# Fitting a minibinder to the aromatic face of a cold-shock protein

A tyrosine lies among three phenylalanines on the strands of this bacterial cold-shock protein, offering a partner both a flat ring and a hydrogen-bonding hydroxyl. Our 90-residue minibinder covers this patch with its third and fourth helices.

Target sequence: MSGRSRQSQRRTGVVKFFNLTRGYGFIRPDGEGPDVFVHITAVNRAGMAALETGMRLSFILEPAPGGRGVQAGELQLLDGTEAERS

Starting binder: SEEEEELEKLSKEVEKLLKKLTKGSLKEAIKLIKDYSKKFLSEDDYEWMQYILDLVDESIDDSDDKDQLKEAIKAVFDMFRSILEKEQQQ

Modelled complex:
């Protein structure tokens, strides 16, 4: 009935690279727009230890810490998204 | 426009530095992008760019993967250009 998250548009994209040592990477969005910065804290919140080049994700743009910039948040892995348990 | 010409100059210089693919040339590329970001972007966008550029700069000291660092700098430069183009377009 309710509870669907429609406040921000979800985007999809492909991980361009992820640097494990410094805990950051970039996602190339499928649509228009620049590559989107992603920090390891968002990756961990999504239940992943790291990202790999070529992974497909859905995500939203959310405020970056300490500023007005944006970064990827609420990541969901598209390749393994059907990990449903009945 | 004059900004487009400066951006093309910056793009060529950044590509030149990335082709050298040394720690020194990568740090120089970051510095150029940082200087131009301070000059052309709003204060809020510059703070965001500075934060990302500093992360990438620190990566240069810790990483042996220069190709990944090159891709990081290219991504940050593309982000800079996209932000600036949005601010210039009506």
């Amino acid at each position: 009935m309710s509870g669907r998250s429609r406040q921000s548009q979800r985007r999809t994209g492909v991980v361009k690279f992820f640097n494990l040592t410094r805990g950051y990477g970039f996602i190339r969005p499928d649509g228009e727009g620049p590559d989107v910065f992603v920090h390891i804290t968002a990756v961990n919140r999504a239940g992943m230890a790291a990202l790999e080049t070529g992974m497909r994700l859905s995500f939203i743009l959310e405020p970056a810490p300490g500023g007005r910039g944006v970064q990827a948040g609420e990541l969901q892995l598209l390749d393994g998204t059907e990990a449903e348990r009945s | 426009s004059e900004e487009e010409e400066e951006l093309e100059k910056l793009s060529k210089e950044v590509e030149k530095l990335l082709k050298k693919l040394t720690k020194g040339s990568l740090k120089e590329a970051i510095k150029l992008i940082k200087d131009y970001s301070k000059k052309f972007l709003s204060e809020d966008d510059y703070e965001w760019m500075q934060y990302i550029l500093d992360l990438v700069d620190e990566s240069i000291d810790d990483s042996d993967d220069k190709d990944q660092l090159k891709e990081a700098i290219k991504a940050v430069f593309d982000m800079f250009r996209s932000i600036l183009e949005k601010e210039q377009q009506q």

Each mutant carries one or two swaps in the binder and is compared with the parent, the best design so far. All structures and outcomes here are a model's predictions, untested at the bench.

## 1. I52M and A72E

Binder Ile52 in helix 3 rests on target Phe37, and Ala72 in helix 4 on target Phe17. By the model, this mutant is less likely to bind. Both contacts survive, and Glu72 hydrogen-bonds to target Tyr24, but binder Ser59 loses its own bond to that tyrosine. The glutamate may displace a better partner, though the methionine could share the blame.

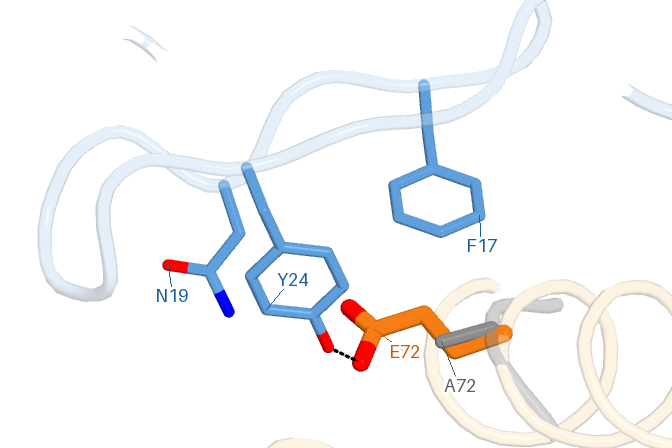
A72E, with the old side chain gray, the new one orange, and target Phe17, Asn19 and Tyr24 blue. Here and below, any dashes link polar atoms that lie close in one sampled model; the description keeps to bonds found in a majority of the models.

## 2. Y51H

Tyr51, in the binder's third helix, only grazes target His39. Histidine leaves the predicted chance of binding about where it was, so the parent stays. The smaller ring makes similarly faint contact, apparently adding little.

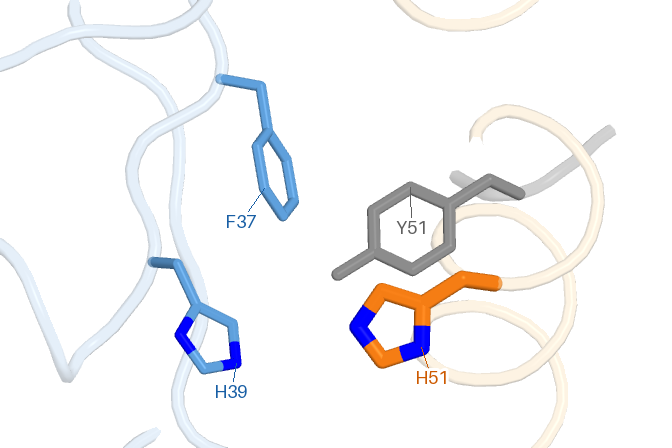
Y51H beside target Phe37 and His39.

## 3. V56I

Binder Val56, in helix 3, sits against target Tyr24. The model sees no real difference with isoleucine, and the swap is not kept. Ile56 meets the same ring, suggesting room for one more carbon.

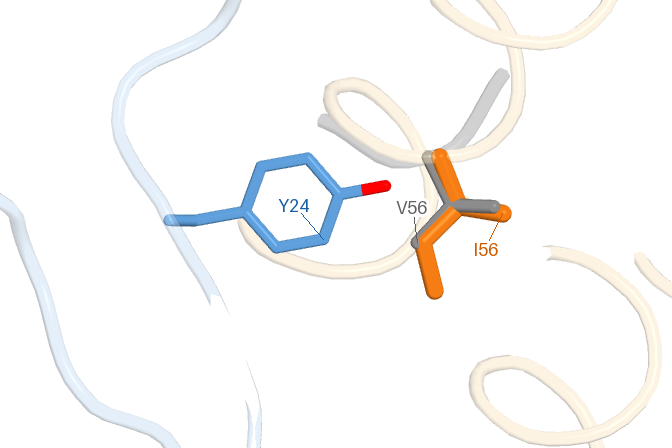
V56I beside target Tyr24.

## 4. Q68A and S82A

In binder helix 4, Gln68 leans on target Phe17 and Ser82 brushes target Pro34. This mutant is about as likely to bind as the parent, by the model, and is set aside. Ala68 hardly reaches the ring and Ala82 has no lasting contact, so neither original side chain seems essential.

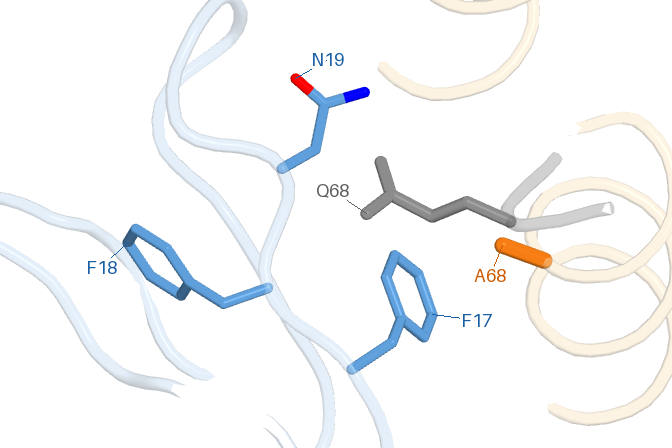
Q68A near target Phe17, Phe18 and Asn19.

## 5. W48I

The binder's Trp48, in helix 3, spans target Phe37, Ala64 and Gln71. Binding becomes less likely in the model. Of those partners, isoleucine keeps only Ala64, probably because a short, branched chain cannot cover what a broad ring does.

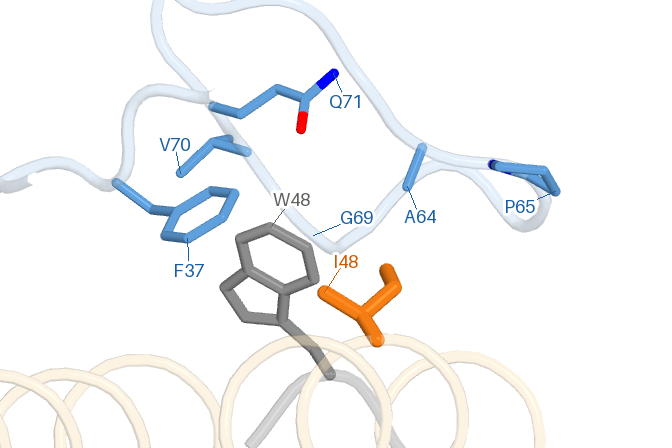
W48I among target Phe37, Ala64, Pro65, Gly69, Val70 and Gln71.

## 6. Q68L

Leucine replaces binder Gln68, which lies against target Phe17. The predicted odds of binding hold steady, and the parent remains. Leu68 touches the same ring, so a greasier side chain seems to buy nothing here.

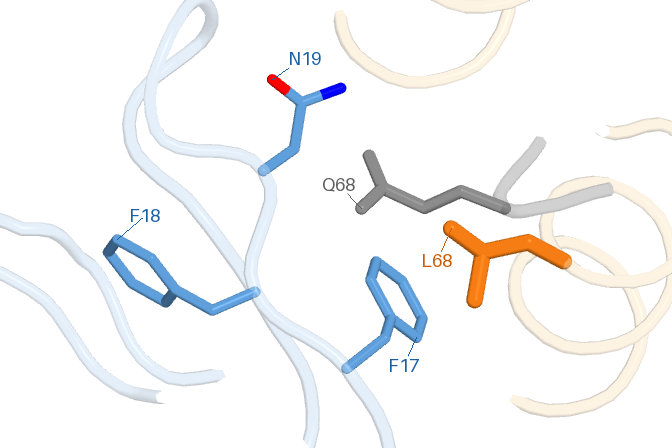
Q68L near target Phe17, Phe18 and Asn19.

## 7. W48F and S59A

Binder Trp48 covers target Phe37, Ala64 and Gln71, while Ser59, further along helix 3, hydrogen-bonds to target Tyr24. The model rates the pair less likely to bind. Phe48 settles against target Ala64, Gly69 and Val70, and Ala59 touches the tyrosine without bonding to it. The missing hydroxyl is a plausible cost, but this mutant cannot separate the swaps.

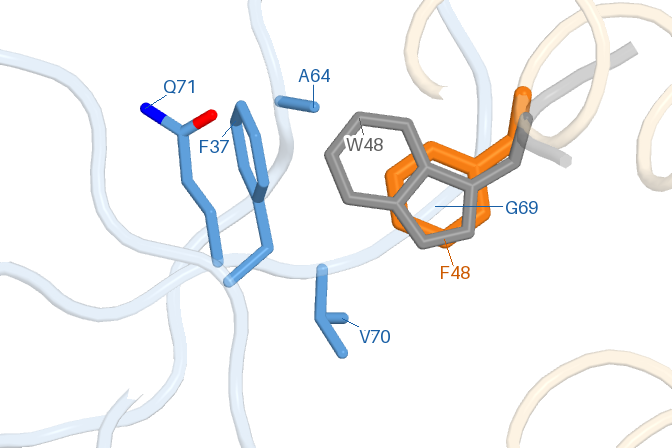
W48F among target Phe37, Ala64, Gly69, Val70 and Gln71.

## 8. L55N and S59I

In binder helix 3, Leu55 presses on target Phe37 and Ser59 bonds to target Tyr24. This mutant is far less likely to bind, by the model, which cannot place it reliably. Asparagine may weaken a hydrophobic contact, while isoleucine may crowd a spot suited to a small hydroxyl.

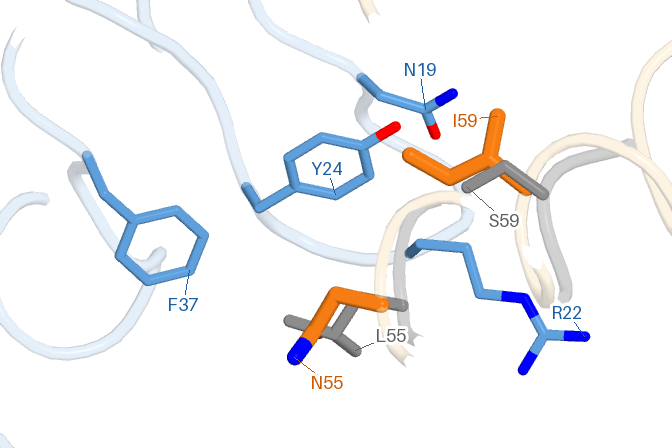
L55N and S59I laid onto the parent's pose, with target Asn19, Arg22, Tyr24 and Phe37.

## 9. V56Y

Tyrosine takes the place of binder Val56, next to target Tyr24. The predicted likelihood of binding falls sharply, and no trustworthy pose emerges. Since isoleucine is tolerated, the ring is probably too large for the space.

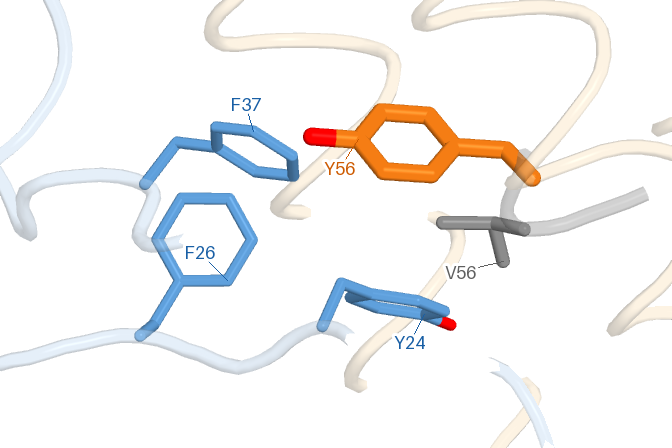
V56Y with target Tyr24, Phe26 and Phe37.

## 10. Q68Y

Binder Gln68, the neighbor of target Phe17, becomes tyrosine. The model finds binding about equally likely, so glutamine stays. Tyr68 keeps the contact, and with alanine and leucine also neutral, this position looks permissive.

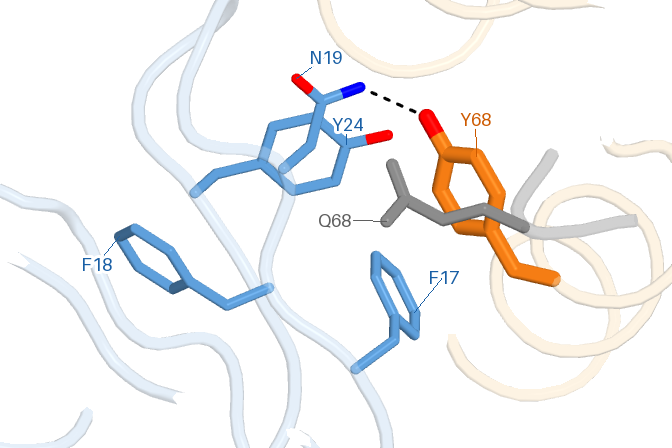
Q68Y near target Phe17, Phe18, Asn19 and Tyr24.

## 11. I52R and L55F

Binder Ile52 and Leu55 both rest on target Phe37. Together, the swaps make binding far less likely in the model. Yet Arg52 adds a hydrogen bond to the backbone of target Val70, and Phe55 spreads across target Tyr24, Phe37 and His39. Meanwhile, binder Trp48 loses target Phe37 and Gln71. Crowding, or a partly buried charge, may outweigh the new contacts.

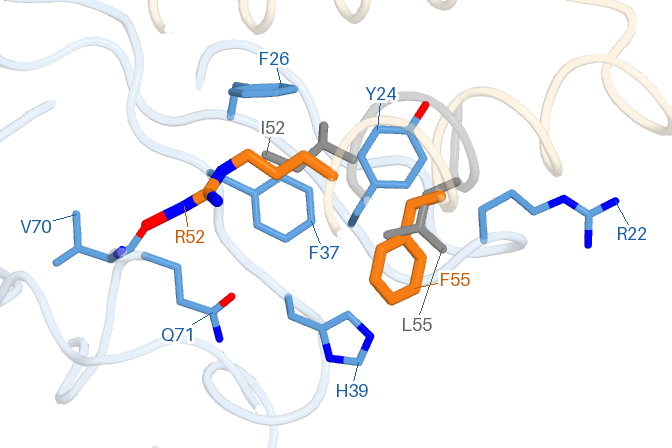
I52R and L55F with target Arg22, Tyr24, Phe26, Phe37, His39, Val70 and Gln71.

## 12. D44G and A75L

Binder Asp44 in helix 3 has no stable partner on the target, while Ala75 in helix 4 nestles against target Phe26 and Asp35. The model judges this mutant less likely to bind. Leu75 keeps Phe26 but trades Asp35 for target Phe17. Its bulk may fit poorly, or glycine may loosen helix 3.

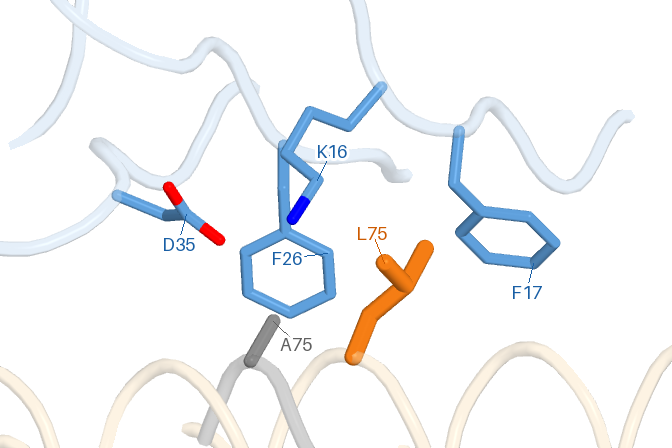
A75L with target Lys16, Phe17, Phe26 and Asp35.

## 13. Y51F

This swap removes the hydroxyl from binder Tyr51, which only skims target His39. The mutant is more likely to bind, by the model, and becomes the parent. Phe51 now lies properly against His39, as neither tyrosine nor histidine does. A ring without polar atoms is presumably easier to bury here.

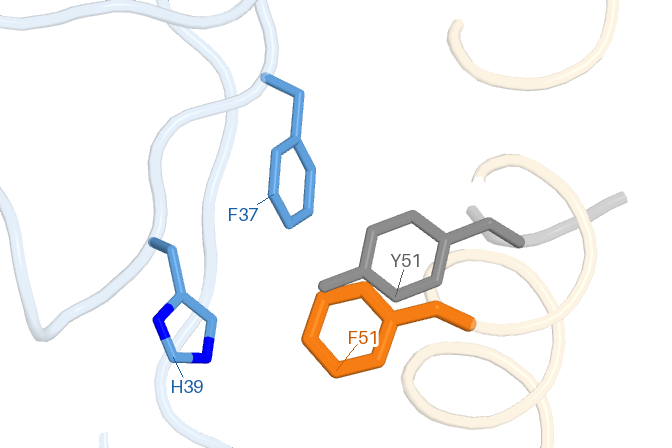
Y51F beside target Phe37 and His39.

## 14. V56D

Aspartate replaces binder Val56, which touches target Tyr24. Predicted binding becomes far less likely, with no dependable pose to inspect. A charge probably pays heavily for shedding water in a spot that suits valine and isoleucine.

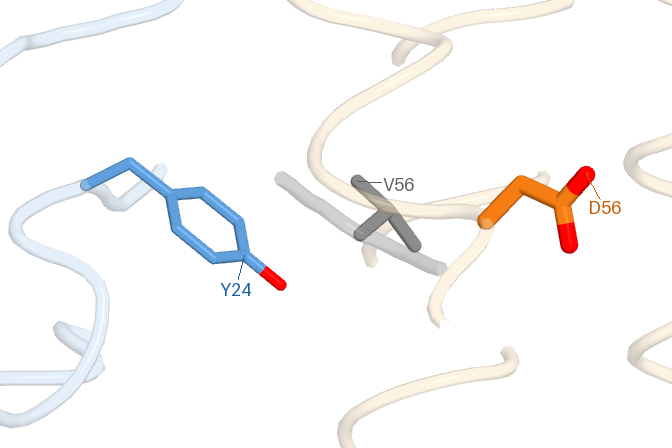
V56D laid onto the parent's pose, beside target Tyr24.

## 15. W48F and V56I

In this parent, Trp48 touches target Phe37, Ala64, Pro65 and Gln71, and Val56 meets target Tyr24. The model finds the mutant more likely to bind, so both swaps join Y51F in the parent.

Phe48 fits against target Ala64, Gly69, Val70 and Gln71, while Ile56 reaches target Phe26 as well as Tyr24. Binder Asp45 gains a hydrogen bond to the backbone of target Gly69, hinting that the smaller ring lets that loop settle closer. Neither swap can take sole credit: before Y51F, V56I alone is neutral, and W48F loses ground when paired with S59A.

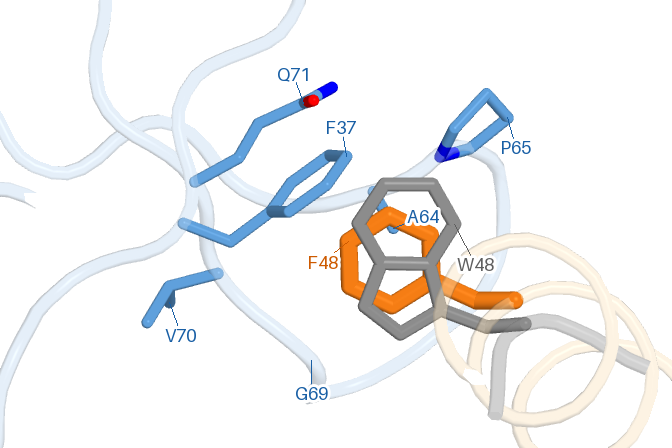
W48F among target Phe37, Ala64, Pro65, Gly69, Val70 and Gln71.

## 16. D45N and A75S

Binder Asp45 touches target Gly67 and bonds to the backbone of target Arg68 and Gly69, while Ala75 sits on target Phe26 and Asp35. The modelled chance of binding drops. Asn45 loses the backbone bonds, whereas Ser75 gains hydrogen bonds to target Lys16 and Asp35. These may not repay the lost grip on the loop, or the cost of burying a hydroxyl.

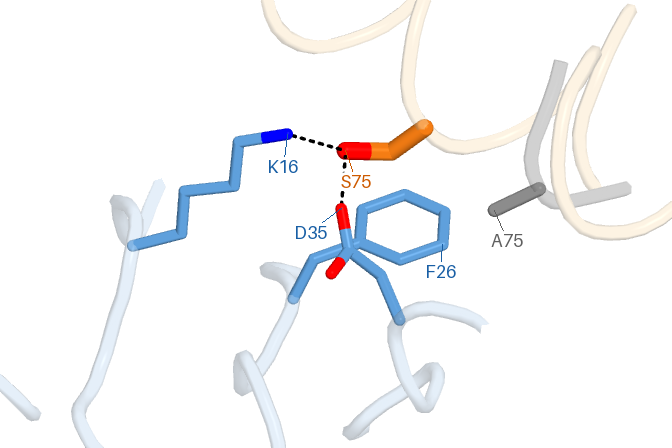
A75S with target Lys16, Phe26 and Asp35.

## 17. S59A and A75S

Binder Ser59 now bonds to both Asn19 and Tyr24 of the target, and Ala75 contacts target Phe26 and Asp35. By the model, this combination is less likely to bind. Ala59 barely reaches its neighbors, while Ser75 again bonds to target Lys16 and Asp35. Hydrogen bonds at one position apparently do not replace those at another.

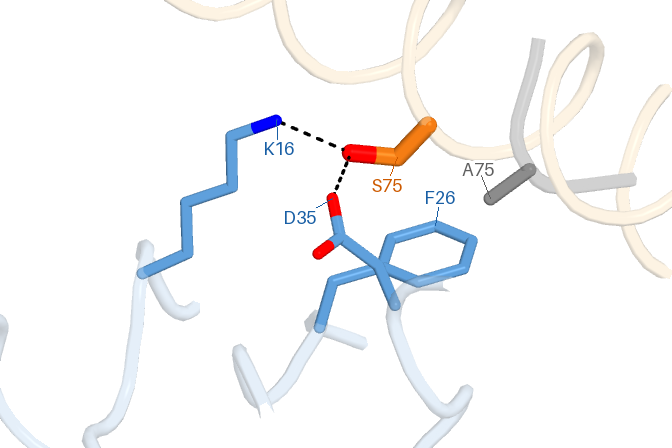
A75S beside target Lys16, Phe26 and Asp35.

## 18. S59F

Phenylalanine replaces binder Ser59, the partner of target Asn19 and Tyr24. The model considers binding far less likely and finds no convincing arrangement. The ring cannot make serine's hydrogen bonds and probably does not fit, echoing the mutant containing S59I.

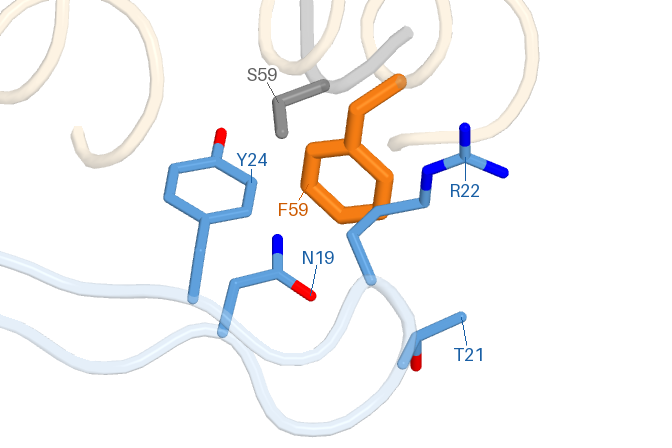
S59F with target Asn19, Thr21, Arg22 and Tyr24.

## 19. S37A and S59A

Binder Ser37, in helix 2, makes no lasting contact with the target, while Ser59 bonds to target Asn19 and Tyr24. This mutant comes out less likely to bind in the model. Ala37 stays out of the interface, and Ala59 merely rests on Tyr24. The lost bonds are the likelier cause, although an effect of S37A on the fold cannot be excluded.

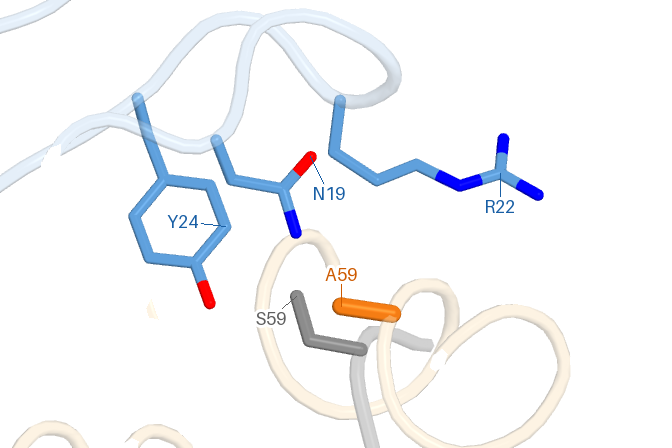
S59A with target Asn19, Arg22 and Tyr24.

## What this target wants

The best design is mutant 15, carrying W48F, Y51F and V56I. By the model, it is far more likely to bind than the starting binder, and its interface is predicted with confidence.

Final binder: SEEEEELEKLSKEVEKLLKKLTKGSLKEAIKLIKDYSKKFLSEDDYEFMQFILDLIDESIDDSDDKDQLKEAIKAVFDMFRSILEKEQQQ

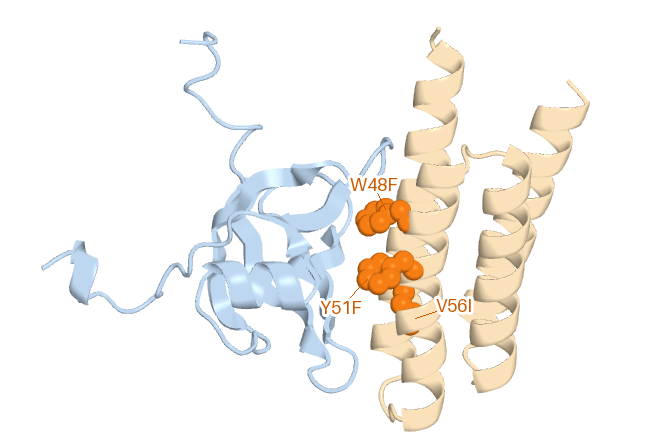
The final complex, with the target pale blue, the binder pale orange and the changed side chains as orange spheres.

The predictions favor a closely fitted hydrophobic stripe along binder helix 3. Phe51 covers target Phe37 and His39, Ile52 and Leu55 share target Phe37, and Ile56 meets target Tyr24 and Phe26. Position 48 seems to need a ring, with phenylalanine favored alongside Phe51 and Ile56. On helix 4, small Ala72 and Ala75 lie close to the target's phenylalanines, while position 68 accepts varied side chains.

Around that core, the predictions favor keeping the binder's polar anchors: Ser59 for target Asn19 and Tyr24, and Asp45 for the backbone of the target's glycine-rich loop. Salt bridges from binder Glu58 and Asp62 to target Arg22, and from Glu71 to target Lys16, complete the rim, though no swap probes them.

The changes to avoid, by the model, are a ring or a charge at binder position 56 and bulk at 59. Paired swaps also argue against removing the hydroxyl at 59, placing a charge at 52 or 72, making 55 polar or enlarging 75, even when new contacts appear.